Scientist: The target is the molybdopterin synthase catalytic subunit.

Target sequence: MSVRVQTEDFDVGVESRALQADSVGGIALFVGTVRGLSSDNGVTAMTLEHYPGMTEGELERIEADAMDRWPLERVTIIHRVGRLLAGEQIVLVATASAHRQAAFDAAQFIMDFLKTDAPFWKAEERDGKTSWVEARDSDTAARDKWHDDSASPSRSGSGD

Starting minibinder sequence: HFTERQYREAGARVYREIQRQHAKPEVSEEVRAYLKALGKQAQMARSEKQFRELLAATEALAAQGHPVYLPIIELVEEILAAR

The two are predicted to dock like this:
Amino acid sequence: MSVRVQTEDFDVGVESRALQADSVGGIALFVGTVRGLSSDNGVTAMTLEHYPGMTEGELERIEADAMDRWPLERVTIIHRVGRLLAGEQIVLVATASAHRQAAFDAAQFIMDFLKTDAPFWKAEERDGKTSWVEARDSDTAARDKWHDDSASPSRSGSGD
Amino acid sequence: HFTERQYREAGARVYREIQRQHAKPEVSEEVRAYLKALGKQAQMARSEKQFRELLAATEALAAQGHPVYLPIIELVEEILAAR
């Protein structure tokens, strides 16, 4: 299984092909990117800091939780750190399963927990000025849906 | 009493509160560094003992007069009271 935290960019096509196998019927991919002009504040770059070692451990825990919930063949999580320009790739979550719905649900689960549990610090640049971004309540709510007793697609069907 | 998972989730709550204080524009770089150190400790906390250590560390910094630590102290105290 592959969890990487790195400054270098990644190639989505290379990573997707690495997950192909005879037992795989679906690969779900999520790519997060730096939003620039779509933000009201005109973000030109962001800088991501983290705690080396700890970040990888948290991503590995999230991956393991996803593997326990869904019948996944493989998972890839790549998260970039350092200074990223508007439009650049930030994160890849790729999930491979025999079952399409499991791949999609697992990718969403991983992203929802990554946004709240991975210990990133984010600064944004606008017009040459840097400001730090605080935590958002909407990210917590998205993660917490996986803890609720809802019967919808946030569950794998494994029975509680 | 909290499980280890409940402590991890509580630590994530404290980490998010630390981020809110860290993002304040009036915070000096020195205070940002202390807040980041507290954030690491909050993310590592898995037991009552570790939360009491986090509380003590935050109180020691608050004694230097920076008000940003007070909401963090209140949250850790709430967690310890709820366990």
């Amino acid at each position: 299984m592959s969890v990487r935290v790195q400054t270098e960019d990644f190639d989505v096509g290379v990573e997707s092909r690495a997950l192909q196998a005879d037992s795989v019927g679906g690969i779900a991919l999520f790519v997060g990117t730096v939003r620039g002009l779509s933000s009201d504040n005109g973000v030109t770059a962001m800088t991501l800091e983290h705690y080396p070692g700890m970040t990888e451990g948290e991503l590995e825990r999230i991956e393991a939780d996803a593997m326990d919930r869904w019948p996944l063949e493989r998972v890839t999580i790549i998260h970039r750190v350092g200074r990223l320009l508007a439009g650049e790739q930030i994160v890849l979550v790729a999930t491979a399963s025999a079952h399409r719905q499991a791949a999609f649900d697992a990718a969403q689960f991983i992203m929802d927990f990554l946004k709240t549990d991975a210990p990133f610090w984010k600064a944004e640049e606008r017009d040459g000025k840097t400001s730090w971004v605080e935590a958002r309540d909407s990210d917590t709510a998205a993660r917490d849906k996986w803890h609720d007793d809802s019967a919808s697609p946030s569950r794998s069907g494994s029975g509680d | 009493h909290f499980t280890e998972r409940q402590y991890r989730e509580a630590g994530a709550r404290v980490y998010r509160e630390i981020q809110r204080q860290h993002a304040k524009p009036e915070v000096s770089e020195e205070v940002r560094a202390y807040l980041k150190a507290l954030g690491k400790q909050a993310q590592m906390a898995r037991s009552e003992k570790q939360f009491r250590e986090l509380l003590a560390a935050t109180e020691a910094l608050a004694a230097q007069g920076h008000p940003v630590y007070l909401p963090i102290i209140e949250l850790v105290e709430e967690i310890l009271a709820a366990r």

Colleague: All the structures and binding outcomes here are computed predictions, with no measurements behind them.

Scientist: With the starting design as the reference, what does swapping binder Met44 to Phe do? The methionine, in helix 2, rests against target Met54.

Colleague: The modelled interface deteriorates. The ring still meets Met54, so the contacts don't explain the loss.

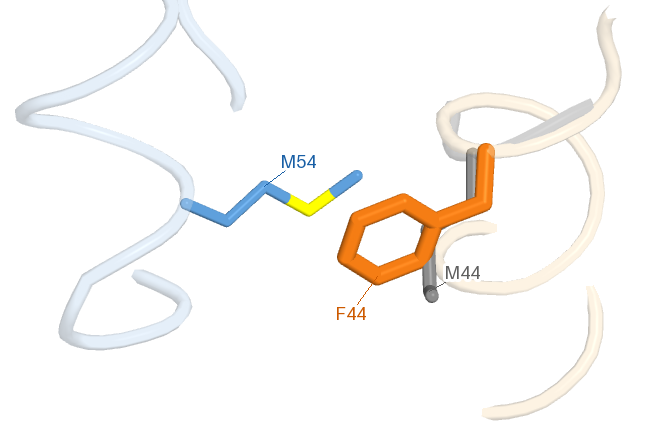
Met44 to Phe beside target Met54, with the old side chain gray, the new one orange and target residues blue. Only one of the repeated predictions is pictured each time, with dashes for its possible hydrogen bonds; the text counts only contacts that most of the models share.

Scientist: What about Arg5 to Tyr with Gln19 to Asp, both in binder helix 1? Arg5 grazes target His147, while Gln19 hydrogen-bonds to the target's Phe120 backbone and lies against its Trp121.

Colleague: This mutant is expected to be a much weaker binder, and it cannot be placed reliably on the target. Aspartate may be too short for that backbone bond, and it lacks glutamine's donor group, but the swaps' effects can't be separated.

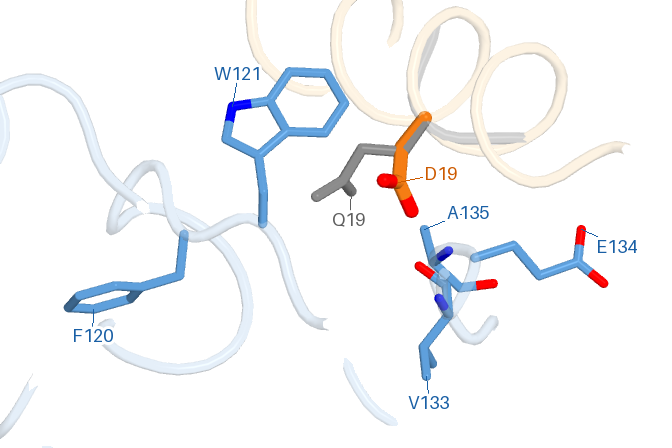
Gln19 to Asp, overlaid on the reference pose, with target Phe120, Trp121 and Glu134.

Scientist: Binder Lys40, in helix 2, leans on target Tyr51 and Met54, and its backbone hydrogen-bonds to that tyrosine. How does Lys40 to Glu fare?

Colleague: The prediction is a weaker binder. Glutamate keeps the same contacts, which leaves the cause unclear.

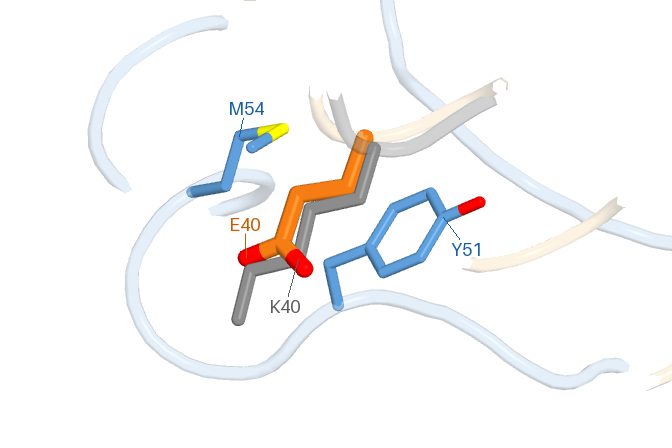
Lys40 to Glu with target Tyr51 and Met54.

Scientist: And Arg20 to Asp in binder helix 1? The arginine only brushes target Glu134 and Asp137.

Colleague: Here the modelled interface deteriorates. Asp20 hydrogen-bonds to the backbone of target Ala135, and binder Glu9 now meets target His147. But the new carboxylate sits near target Glu134, and repulsion probably outweighs those gains.

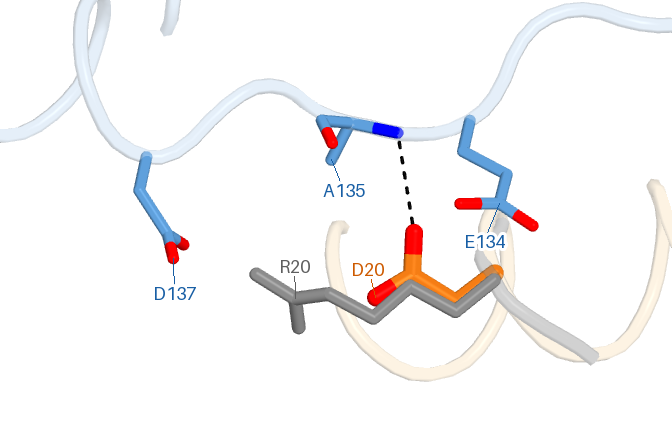
Arg20 to Asp with target Glu134, Ala135 and Asp137.

Scientist: What happens with binder Lys40 to Phe, where the lysine meets target Tyr51 and Met54?

Colleague: A far weaker binder is expected. No dependable pose emerges, so I can only guess that a rigid ring fits poorly where the flexible lysine lay.

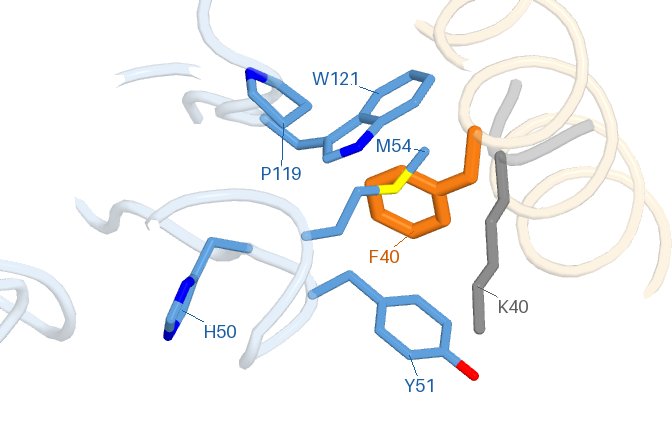
Lys40 to Phe among target Tyr51, Met54, Pro119 and Trp121.

Scientist: How about binder Arg20 to Lys, at that glancing contact with target Glu134 and Asp137?

Colleague: Predicted binding is about the same, so the reference keeps arginine. Lysine just reaches Glu134. Set beside the aspartate mutant, this suggests that the acidic patch accepts either positive side chain more readily than a negative one.

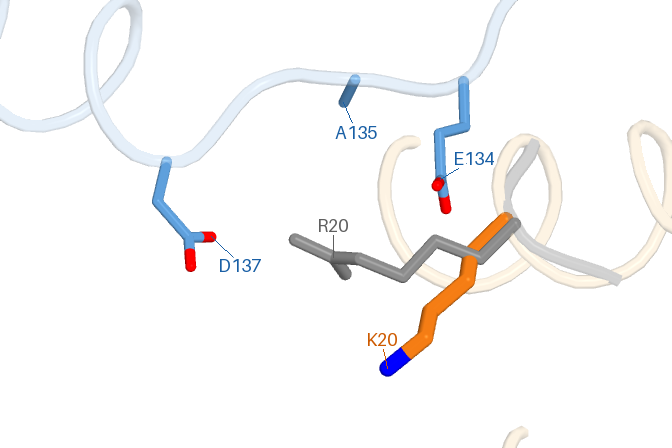
Arg20 to Lys with target Glu134, Ala135 and Asp137.

Scientist: Suppose the binder combines Lys40 to Tyr with Arg46 to Lys. Lys40 touches target Tyr51 and Met54, and Arg46, in a loop, forms a salt bridge with target Glu58.

Colleague: That mutant is expected to bind more weakly. Tyr40 contacts target Tyr51, Met54, Pro119 and Trp121, hydrogen-bonding to the last. However, binder positions 36 and 40 lose their backbone bonds to Tyr51, binder Gln43 leaves Pro119, and Lys46 hardly reaches Glu58. The ring may displace its neighbours, though the lost salt bridge could also matter.

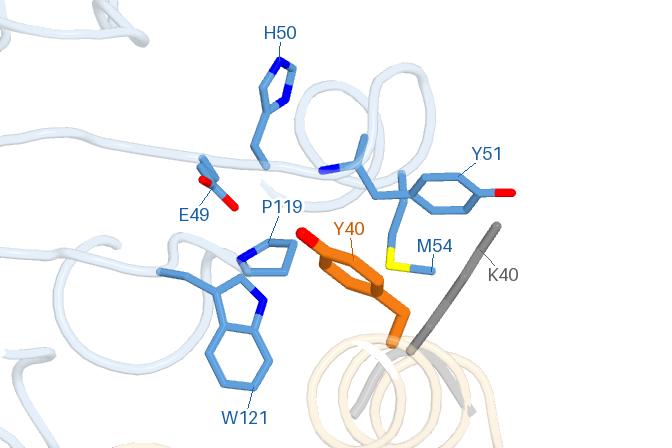
Lys40 to Tyr among target Tyr51, Met54, Pro119 and Trp121.

Scientist: His22, in binder helix 1, sits against target Trp121 and Trp132. What does His22 to Glu do?

Colleague: It gives a much weaker predicted binder, with no trustworthy placement. Histidine's flat ring probably suits the tryptophans, whereas a carboxylate would be costly to shield from water there.

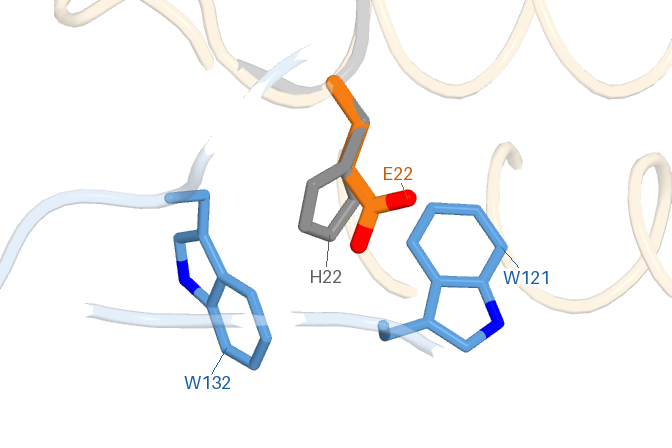
His22 to Glu, overlaid on the reference pose, with target Trp121 and Trp132.

Scientist: In the same helix, binder Tyr15 lies on target Pro119 and Trp121, hydrogen-bonding to that tryptophan and the target's Phe120 backbone. What about Tyr15 to Phe?

Colleague: The modelled interface improves greatly, and this mutant becomes the reference. Phe15 gives up the hydrogen bonds, stays on Pro119 and Trp121, and adds target Tyr51. Only a hydroxyl is removed, so this largely nonpolar site seems to prefer a plain ring. A buried hydrogen bond doesn't always repay the cost of taking a polar group out of water.

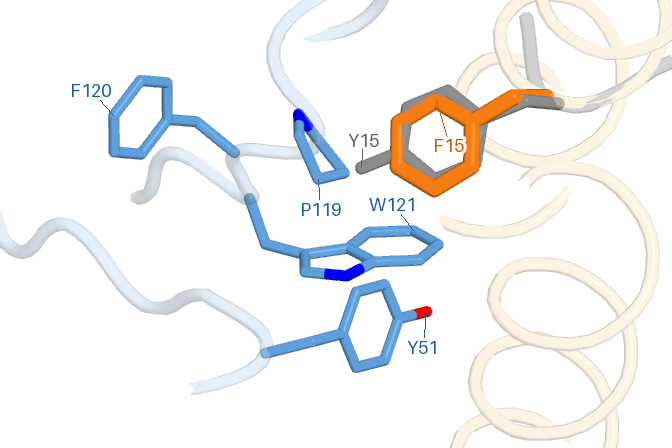
Tyr15 to Phe with target Tyr51, Pro119, Phe120 and Trp121.

Scientist: What of Ile18 to Leu in binder helix 1 together with Gln43 to Phe in helix 2? Ile18 skims target Trp121, and Gln43 rests on target Met54 and Pro119.

Colleague: A stronger binder is expected, and both swaps join the reference. Leu18 still only skims Trp121, while Phe43 covers Met54, Pro119 and now target Glu58. Binder Arg20 settles against target Glu134, although hydrogen bonds from binder Glu9 to target His147 and binder Arg16 to target Thr140 disappear. The ring's broader nonpolar surface is a plausible reason, but neither swap is tested alone.

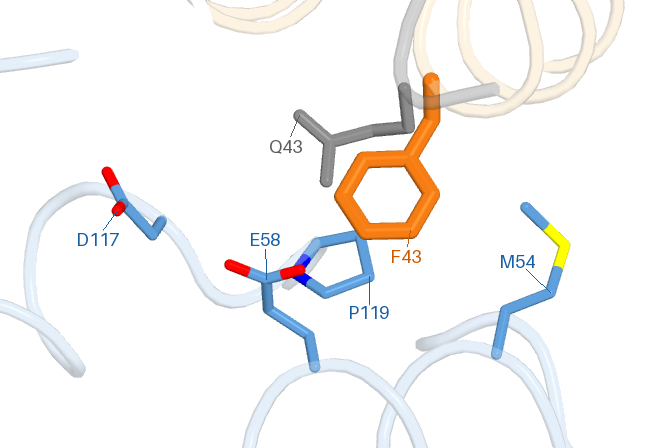
Gln43 to Phe with target Met54, Glu58, Asp117 and Pro119.

Scientist: And binder Gln19 to Phe? The glutamine still bonds to the target's Phe120 backbone and touches its Trp121.

Colleague: The modelled interface deteriorates sharply. Phe19 contacts target Trp121, Val133, Glu134 and Ala135, but cannot make the backbone bond. That bond appears to be worth more than extra packing, which also fits the mutant containing Asp19.

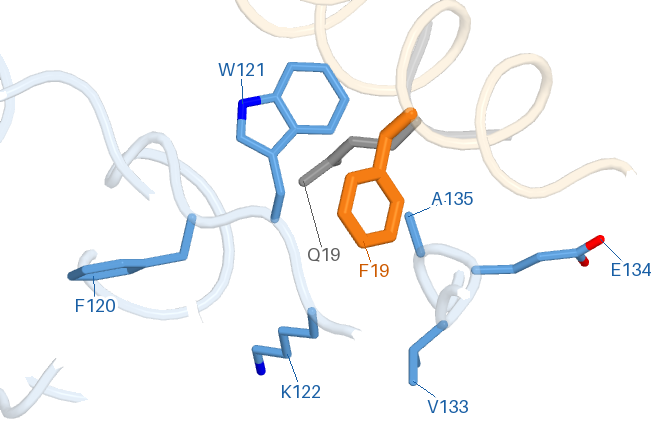
Gln19 to Phe among target Phe120, Trp121, Val133, Glu134 and Ala135.

Scientist: How does binder Met44 to Phe do in the present reference, where the methionine still meets target Met54?

Colleague: Expected binding is essentially unchanged, so methionine stays. Phe44 reaches target Met54, Glu58 and Pro119, while binder Phe43 trades Met54 for target Asp117. Binder Arg5 and Glu9 also gain hydrogen bonds to target His147. The adjacent rings may compete for one surface, cancelling any gain. This swap was harmful in the starting design, so its effect seems to depend on the surrounding sequence.

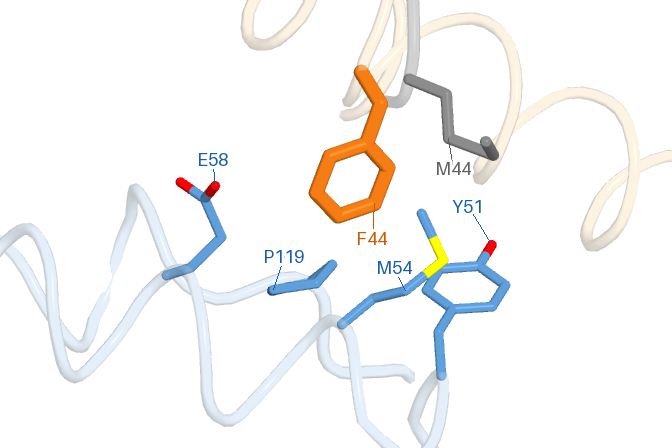
Met44 to Phe with target Tyr51, Met54, Glu58 and Pro119.

Scientist: Arg32, in binder helix 2, lies along target Trp132. What follows from Arg32 to Val?

Colleague: The mutant is predicted to be a weaker binder. Valine still touches Trp132, but contacts shift elsewhere. For example, binder Arg16 moves from target Ala135 to Thr116, and binder Arg20 leaves target Glu134. A long, positive side chain may suit the tryptophan's electron-rich ring better.

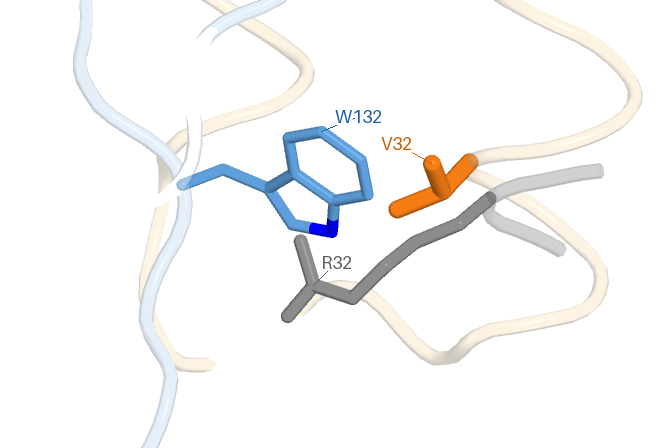
Arg32 to Val beside target Trp132.

Scientist: What about binder Leu18 to Tyr, given the leucine's faint contact with target Trp121?

Colleague: With that swap the modelled interface deteriorates. Tyrosine's contact is just as faint, while binder Arg16 bonds to target Thr140 and binder Phe43 meets target Asp117. None of that accounts for the decline.

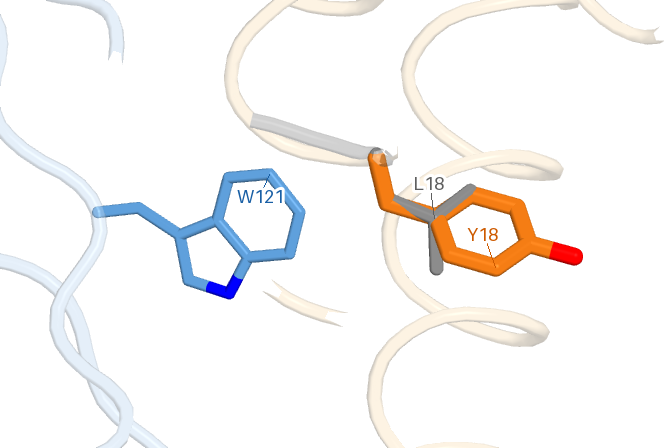
Leu18 to Tyr beside target Trp121.

Scientist: Take binder Arg16 to Leu with Arg32 to Phe. Arg16, in helix 1, touches target Ala135 near the target's similarly charged Arg143, and Arg32 lies on target Trp132. What happens?

Colleague: The pair is expected to make a much weaker binder. Leu16 keeps Ala135, and Phe32 meets target Trp121 as well as Trp132. Binder Glu9 gains target His147, but binder Ala23 loses Trp132 and binder Arg20 loses target Glu134. Removing positive charges near the target's acidic residues may cost more than relieving the repulsion saves, though neither swap can be blamed alone.

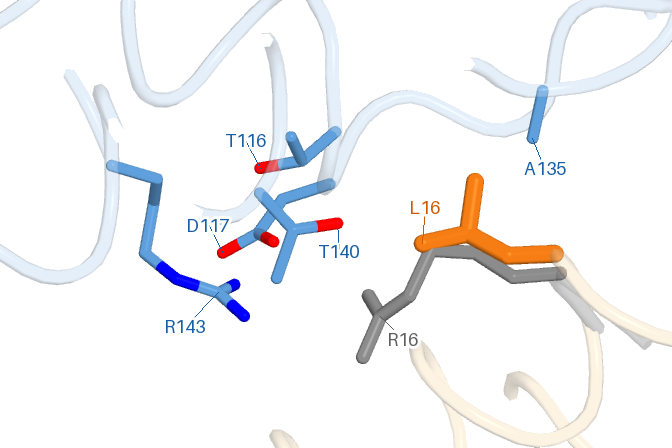
Arg16 to Leu with target Asp117, Ala135, Thr140 and Arg143.

Scientist: And binder Leu18 to Arg, again at the fringe of target Trp121?

Colleague: Predicted binding is far weaker, and the mutant's position on the target is uncertain. Since tyrosine also does poorly, an aliphatic residue here may support the binder's own fold.

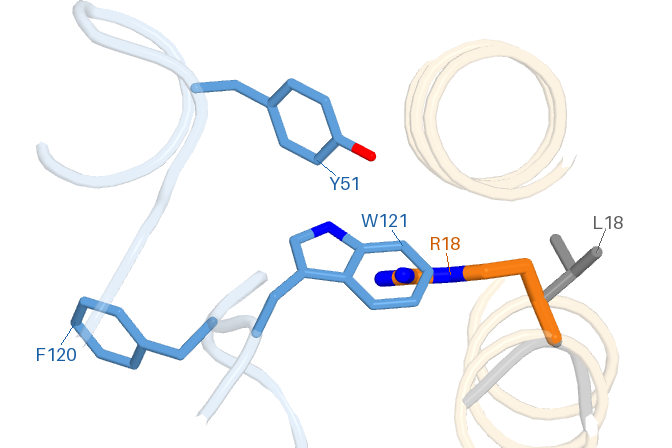
Leu18 to Arg, overlaid on the reference pose, with target Tyr51, Phe120 and Trp121.

Scientist: Ala12, in binder helix 1, has no consistent contact with the target. What does Ala12 to Lys do?

Colleague: The modelled interface improves, making this the reference. Lys12 forms salt bridges with target Glu58 and Asp117 and lies against the latter. It also approaches target Arg143, which now pairs with binder Glu9, itself close to Asp117. The new attractions probably outweigh these like-charge encounters, with lysine spanning a gap that alanine cannot.

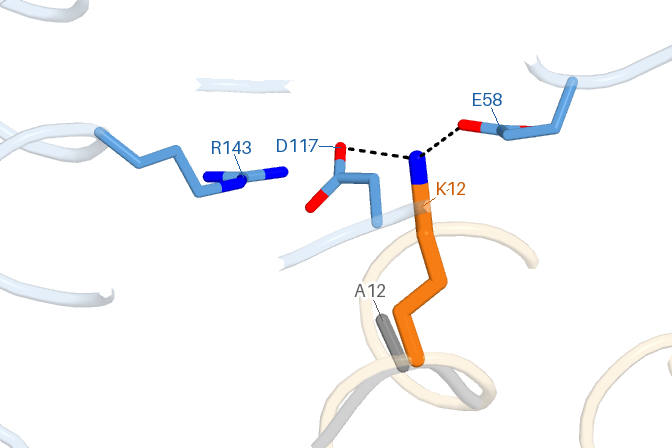
Ala12 to Lys with target Glu58, Asp117 and Arg143.

Scientist: What about binder Phe2 to Pro with Lys40 to Glu? Phe2, in a loop, makes no lasting target contact, and Lys40 still meets target Tyr51 and Met54.

Colleague: The modelled interface holds about level, and neither swap is kept. Pro2 has no regular partner either, and Glu40 preserves the packing and the backbone bond to Tyr51. Glutamate's earlier penalty may be softened by the intervening swaps or offset by proline; the contacts don't say which.

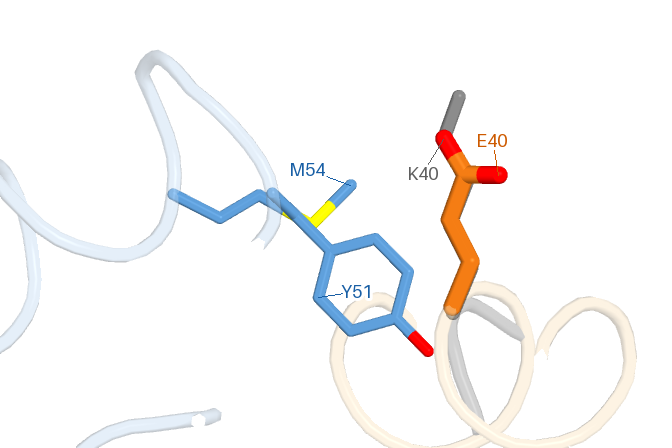
Lys40 to Glu beside target Tyr51 and Met54.

Scientist: Which design comes out best overall?

Colleague: The one carrying Ala12 to Lys, Tyr15 to Phe, Ile18 to Leu and Gln43 to Phe. It is expected to be a much stronger binder than the starting design, and its interface is modelled with confidence.

Final sequence: HFTERQYREAGKRVFRELQRQHAKPEVSEEVRAYLKALGKQAFMARSEKQFRELLAATEALAAQGHPVYLPIIELVEEILAAR

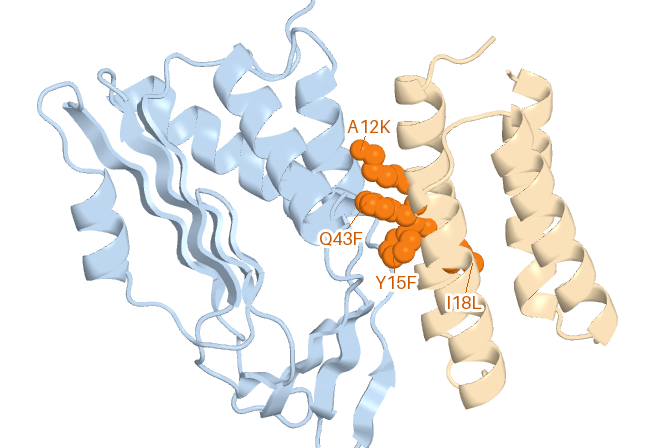
The whole final complex, with the target pale blue, the binder pale orange and side chains that differ from the start as orange spheres.

Scientist: So what does this target want from a binder?

Colleague: The predictions favor nonpolar rings around target Pro119. Binder Phe15, which also meets target Tyr51 and Trp121, is the clearest case. Binder Phe43, on target Met54, is supported only in combination with Leu18. Around target Trp121 and Trp132, they favor keeping the binder's His22 ring, its long, positive Arg32 and its Gln19, whose amide bonds to the target's Phe120 backbone.

They also favor positive binder side chains facing the target's acids: Lys12 at Glu58 and Asp117, and arginine or lysine at position 20 near Glu134. In the final model, binder Arg16, Arg20 and Lys36 form salt bridges with target Asp117, Asp137 and Glu49, respectively.

On the binder, they argue against acids at positions 20 and 22, rings at 19 and 40, valine at 32, and tyrosine or arginine at 18. Glu40 and Phe44 are neutral at best. Extra contacts alone are a poor guide to predicted binding here, especially when they come at the expense of Gln19's hydrogen bond.